Interviewer: The target is the ribosomal silencing factor RsfS from Chloroflexota: MNKLENSNSLDLSRRIVDIASDQKADDILLLDVRSQIYYTDFLVFFSMDTDRQINAVVRDIESQLKANGNTLYTKEGLAENGWVVMDFFDVIVHIFKPEVREIYQLEKFFEFGTELVRMI

The starting nanobody, numbered sequentially along its chain, is: QVQLQESGGGLVQAGGSLRLSCAASGSTSSILYMGWYRQAPGKEREQVAGISDDGVTGYADSVKGRFTISRDNDTVYLQMNSLKPEDTAVYYCAALVPPGGSIAMTIPYWGQGTQVTVSS

Backbone model:
Amino acid sequence: MNKLENSNSLDLSRRIVDIASDQKADDILLLDVRSQIYYTDFLVFFSMDTDRQINAVVRDIESQLKANGNTLYTKEGLAENGWVVMDFFDVIVHIFKPEVREIYQLEKFFEFGTELVRMI
Amino acid sequence: QVQLQESGGGLVQAGGSLRLSCAASGSTSSILYMGWYRQAPGKEREQVAGISDDGVTGYADSVKGRFTISRDNDTVYLQMNSLKPEDTAVYYCAALVPPGGSIAMTIPYWGQGTQVTVSS
């Protein structure tokens, strides 16, 4: 059984959710995946409609987290392709255009993970 | 790239057993997770069982005790015992694969599906 405990990575993931929500992201999902996979603790998924919105939220997340001492390890993908990933080690952020999110349905791979946040 | 091929579906009477196989080919050395999903007519696709590359397994509540997932290198199996009519569905094999050298952006691959029909 996973217990939800206070941790730096959980706090980081919740801050990312707050940033995405403030930027009016759609379908925000935070999953605790520690019981299912080994390479990260939390996954954050959300949708943005345009390249500009994706690029803006990526800059905002990176800037705010860097100011708080959380350095982005890698960033992959392009807004124009509708999928960008930000890797903060213990938290991985998936940013999709809605149509690309529906094609991949990536979060359904992690159905056995624990859903901590769901915002429509 | 990864290609997935399911086999082992068919028609079986309630209470019977089937064993599904899914062979992965291509660039399979980095597969992080394989799973079985199913979709019955008029329903959303649901996760049935999964296995990570370190051997951790998970099951939907509806199949616990009846289904067993296992993995031998690049092949995943689903042993389905005590089958019920509500298990009737198309069963899909799926794999989660990072492209290149990063585990952050992982690509979901889906098989074509195999029909399982359980008659009463």

Designer: All structures and binding effects here are computed predictions, not measurements.

Interviewer: What does Met105→Ser do? This CDR3 methionine rests against the target's Glu76, Trp83 and Val85.

Designer: The mutant is predicted to bind more weakly, so the parent stays. Its pose is too uncertain to assign contacts, but serine is probably too small and polar to cover that largely hydrophobic patch.

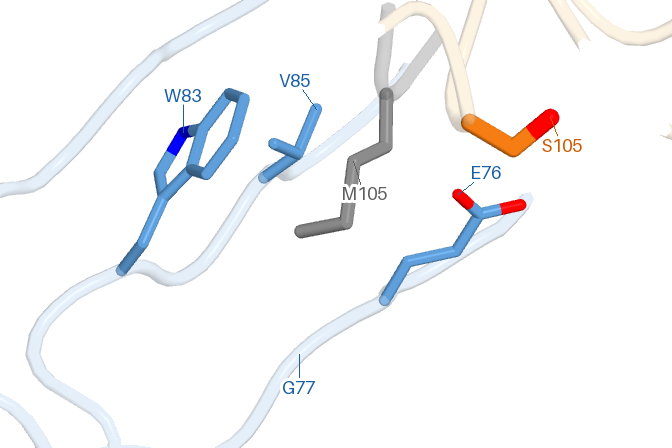
Met105→Ser overlaid on the parent's pose, with the old side chain gray, the new one orange, and target Glu76, Trp83 and Val85 blue. Only one of the repeated predictions is pictured each time, with dashes for its possible hydrogen bonds; the discussion ignores those that don't recur across predictions.

Interviewer: And Val56→Arg, in CDR2? The valine only grazes target Ser35.

Designer: That is predicted to stabilize the complex, and becomes the parent. Arginine hydrogen-bonds to the target backbone at Arg34 and Ile37 and lies against Ile37 and Tyr38. Its length and hydrogen-bond donors likely let it grip a loop that valine hardly reaches.

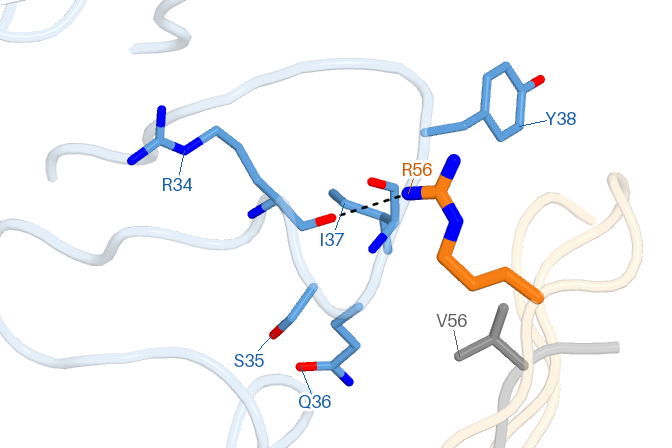
Val56→Arg beside the target loop from Arg34 to Tyr38.

Interviewer: What about Thr106→Trp? This CDR3 threonine just brushes the target's Tyr39, Trp83 and Leu106.

Designer: It is predicted to bind far more tightly, and is carried forward. Tryptophan nestles against target Ile37, Tyr39, Leu43, Ile92 and Phe110. The broad ring apparently fills a hydrophobic pocket, outweighing the loss of some contacts elsewhere, including binder Asp53's hydrogen bond to target Tyr38.

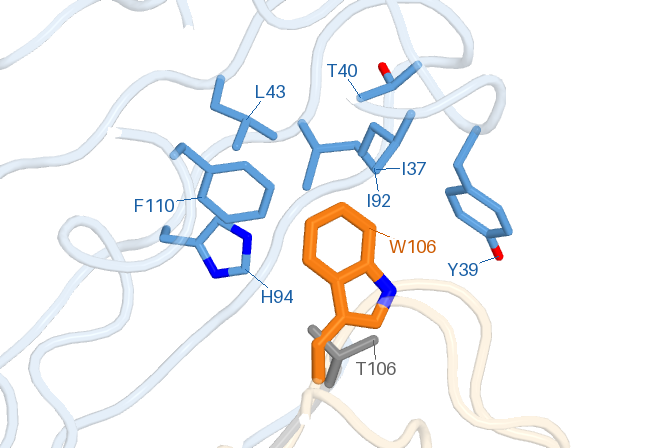
Thr106→Trp with target Ile37, Tyr39, Leu43, Ile92 and Phe110.

Interviewer: Suppose Arg56→His comes with Gly58→Arg. Arg56 holds that target loop, while Gly58 skims target Phe112.

Designer: The pair is predicted to destabilize the complex greatly. Arg58 does lean on Phe112, but His56 finds no lasting contact, and binder Tyr37 and Gln47 each lose a hydrogen bond to the target backbone. Losing the loop grip plausibly hurts, though either change could contribute.

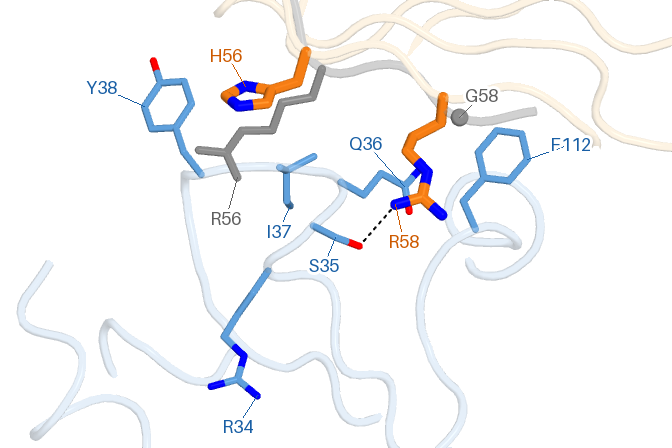
Arg56→His and Gly58→Arg with target Arg34 to Tyr38 and Phe112.

Interviewer: How about Asp53→Glu with Trp106→Asp? Asp53 now has no regular target contact, and Trp106 occupies the pocket.

Designer: Predicted binding is much weaker. Glu53 hydrogen-bonds to target Tyr38, but Asp106 only grazes target Trp83. A small, charged group likely suits the greasy pocket poorly, although this mutant doesn't separate the changes.

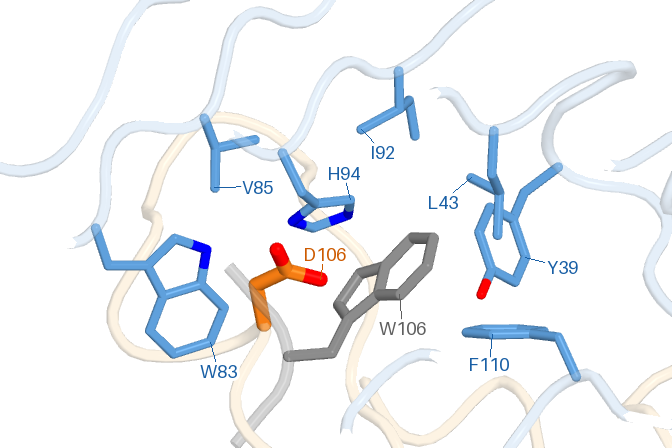
Trp106→Asp with target Tyr39, Leu43, Trp83, Ile92 and Phe110.

Interviewer: And Arg56→Tyr with Trp106→Met, replacing the residues on the target loop and in the pocket?

Designer: This mutant is predicted to bind far more weakly. Tyr56 hydrogen-bonds to the backbone of target Ser35 and touches Ser35 and Gln36, but loses Ile37 and Tyr38. Met106 keeps only Tyr39 of the pocket residues, suggesting that a hydrophobic chain needs bulk too. Both changes may share the cost.

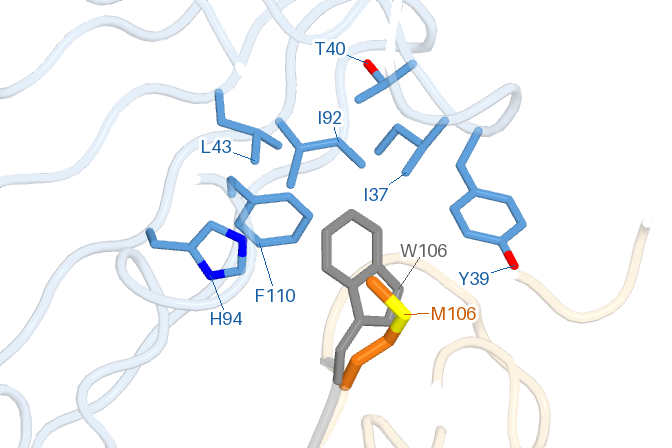
Trp106→Met with target Ile37, Tyr39, Leu43, Ile92 and Phe110.

Interviewer: What if Trp106→Met accompanies Pro108→Phe? Alongside the tryptophan's pocket contacts, the proline sits against target Tyr104 and Phe109.

Designer: That is predicted to destabilize the complex severely. No reliable pose emerges, so any reason is tentative: methionine may underfill the pocket, and replacing the rigid proline may reshape CDR3.

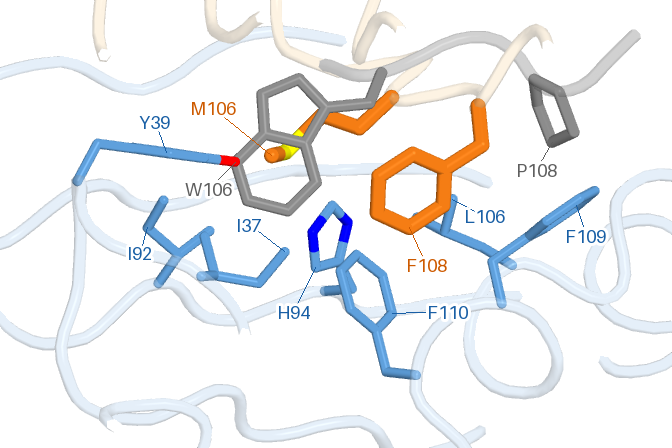
Trp106→Met and Pro108→Phe with target Tyr39, Ile92, Phe109 and Phe110.

Interviewer: What happens with Asp53→Gly alone? The aspartate makes no persistent target contact.

Designer: It is predicted to bind much more weakly, so the parent still carries just Arg56 and Trp106 as changes. Glycine makes no lasting contact either, and binder Arg56 stops packing against target Ile37. The contacts hardly explain so large a loss; perhaps glycine loosens CDR2.

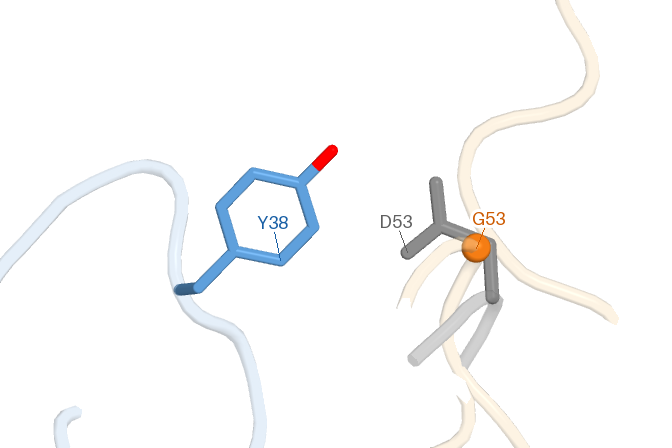
Asp53→Gly with target Tyr38.

Interviewer: And Ile103→Leu in CDR3? Isoleucine lies against target Tyr39 and Tyr73, with backbone hydrogen bonds to Tyr39 and Glu76.

Designer: Predicted binding is essentially unchanged, and the parent stays. Leucine keeps Tyr73 and the Glu76 bond while letting go of Tyr39, which suggests this position's Tyr39 contacts are dispensable.

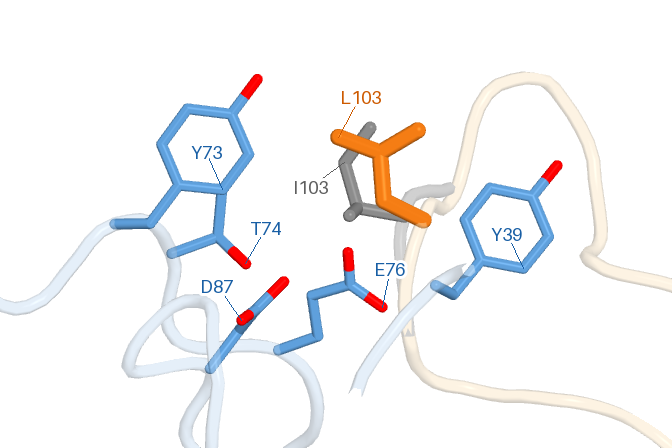
Ile103→Leu with target Tyr39, Tyr73 and Glu76.

Interviewer: What does Gly58→Trp do, where glycine scarcely reaches target Phe112?

Designer: It is predicted to destabilize the complex. The ring meets Phe112, but binder Gln47 loses its packing and hydrogen bond with target Glu111, and binder Tyr33 its bond to target Gln36. Arginine at 58 also came with loss of that Gln47 bond, so bulk here may disturb neighboring contacts.

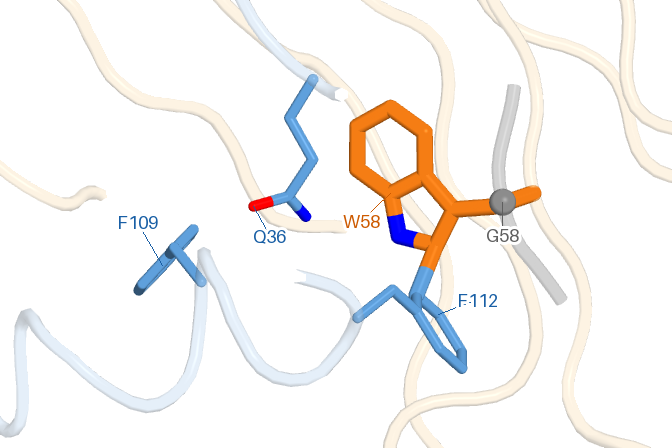
Gly58→Trp with target Gln36, Phe109 and Phe112.

Interviewer: How does Gly100→Arg fare? This CDR3 glycine has no consistent contact with the target.

Designer: The mutant is predicted to bind more tightly and becomes the parent. Arginine has no consistent contact either, so the contacts don't explain the gain. It might restrict the loop's flexibility or offer distant attraction to the acidic target.

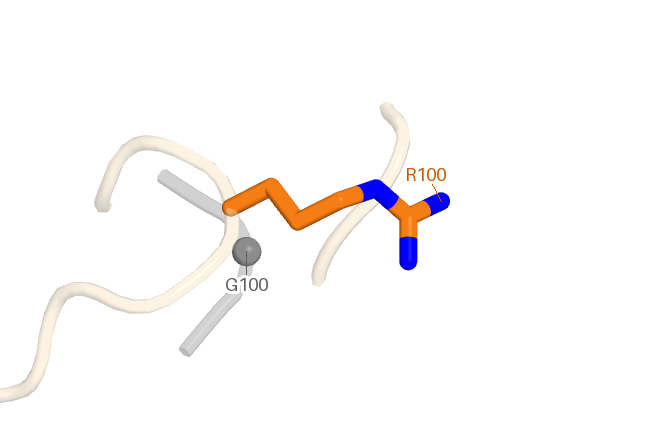
Gly100→Arg, with no target residue near enough to draw.

Interviewer: And Tyr33→Leu with Ile103→His? Tyr33, in CDR1, hydrogen-bonds to target Gln36 and touches Phe109. Ile103 rests on target Tyr39 and Tyr73, its backbone bonded to Glu76.

Designer: Together they are predicted to stabilize the complex, and both are kept. Leu33 gives up the hydrogen bond but contacts both Phe109 and Phe110 of the target. His103 trades Tyr39 for target Thr74, retaining Tyr73 and the Glu76 bond. Leucine may fit the phenylalanines better, and histidine the more polar edge, but neither can be credited alone.

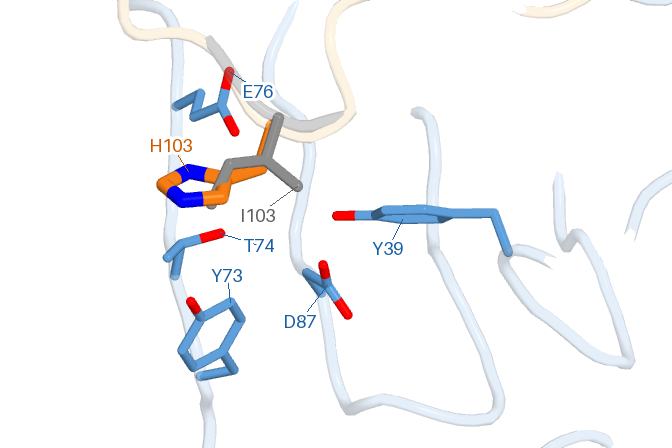
Ile103→His with target Tyr39, Tyr73, Thr74 and Glu76.

Interviewer: What about Leu96→Val? This CDR3 leucine touches the target's Leu106, Phe109 and Phe110.

Designer: It is predicted to bind far more weakly. Valine keeps the first two but misses Phe110, and binder Ser102, His103 and Ala104 all lose hydrogen bonds to target Glu76. The shorter side chain may let CDR3 settle differently, at a cost well beyond its own contact.

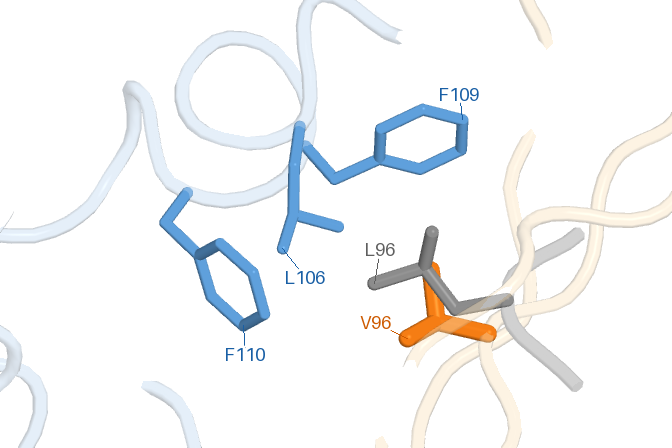
Leu96→Val with target Leu106, Phe109 and Phe110.

Interviewer: And Ser52→Met in CDR2? Serine hydrogen-bonds to the backbone of target Gln36 and touches Ile37.

Designer: The change is predicted to destabilize the complex substantially. Methionine spreads across target Ile37, Tyr38 and Tyr39, but serine's hydrogen bond is gone, and binder Arg56 loses its bond to target Arg34 and its packing on Ile37. A small hydroxyl side chain probably leaves room for the arginine's grip.

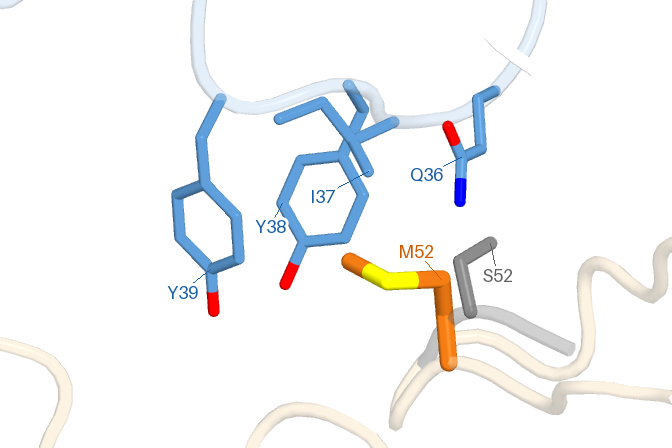
Ser52→Met with target Gln36, Ile37, Tyr38 and Tyr39.

Interviewer: What of Ile107→Val, where the isoleucine leans on target Trp83?

Designer: Predicted binding stays about the same, so isoleucine remains. Valine still reaches Trp83, suggesting that either compact, branched side chain will do.

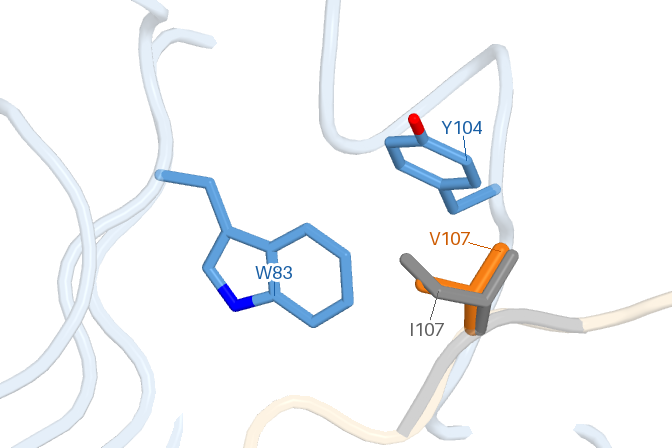
Ile107→Val with target Trp83 and Tyr104.

Interviewer: And Leu33→Tyr with Trp106→Pro? Leu33 touches target Phe109 and Phe110, while Trp106 now contacts target Tyr39, Leu43, Ile92, His94 and Phe110.

Designer: The mutant is predicted to bind much more weakly. Tyr33 touches target Gln36 and Phe109 but not Phe110. Pro106 makes only glancing contacts, and binder His103 and Ala104 lose their backbone bonds to target Glu76. Proline likely empties the pocket and distorts the loop, though the tyrosine may contribute.

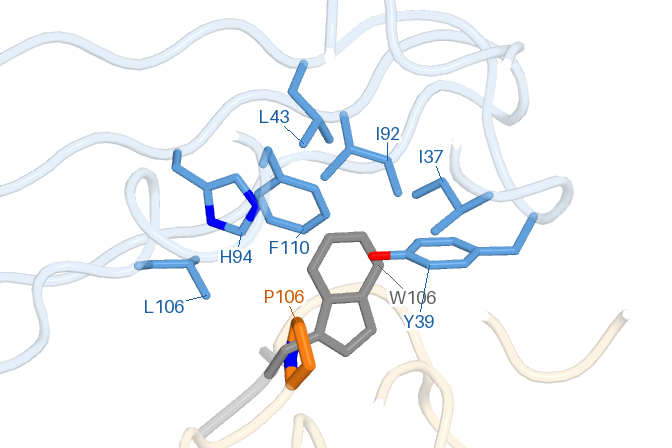
Trp106→Pro with target Tyr39, Leu43, Ile92, His94 and Phe110.

Interviewer: How does Ile107→Trp fare, replacing the isoleucine against target Trp83?

Designer: It is predicted to destabilize the complex. Tryptophan contacts target Tyr104 instead of Trp83, and binder residues 102 to 104 lose their hydrogen bonds to target Glu76. The ring seems too large for the spot that isoleucine and valine fit, and may displace the loop.

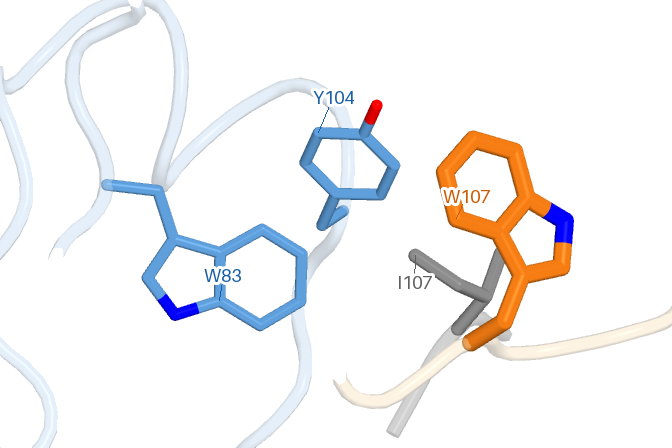
Ile107→Trp with target Trp83 and Tyr104.

Interviewer: Which design comes out best overall?

Designer: The one carrying Tyr33→Leu, Val56→Arg, Gly100→Arg, Ile103→His and Thr106→Trp. It is predicted to bind far more tightly than the start, with a confidently modelled interface. Its sequence is: QVQLQESGGGLVQAGGSLRLSCAASGSTSSILLMGWYRQAPGKEREQVAGISDDGRTGYADSVKGRFTISRDNDTVYLQMNSLKPEDTAVYYCAALVPPRGSHAMWIPYWGQGTQVTVSS

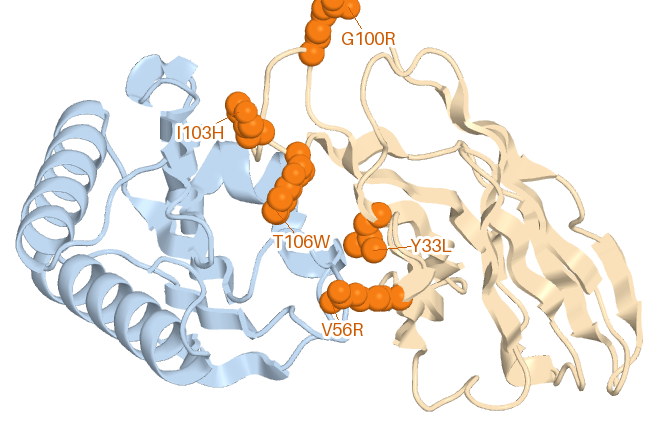
The final complex, with the target pale blue, the binder pale orange and the changed side chains as orange spheres.

Interviewer: So what does this target want from a binder?

Designer: The predictions favor a large aromatic at binder position 106, filling the pocket of target Tyr39, Leu43, Ile92, His94 and Phe110. Around it they favor fitted hydrophobic side chains: leucine at 96 against target Phe109 and Phe110, methionine at 105 over Trp83 and Val85, and isoleucine or valine at 107 against Trp83. Polar anchors complete the interface: binder Ser52 and Arg56 bond to the target backbone between Arg34 and Ile37, and binder residues 102 to 105 bond to target Glu76. Leu33 and His103 are favored as a pair, while Arg100 and Asp53 are favored for reasons the contacts leave unclear.

The predictions argue against bulk at binder positions 52, 58 and 107, shorter side chains at 96 and 105, and glycine at 53. Every mutant replacing Trp106 or Arg56 also fares much worse, though always with two changes at once. A new contact seems to be of little value when it costs the existing hydrogen bonds.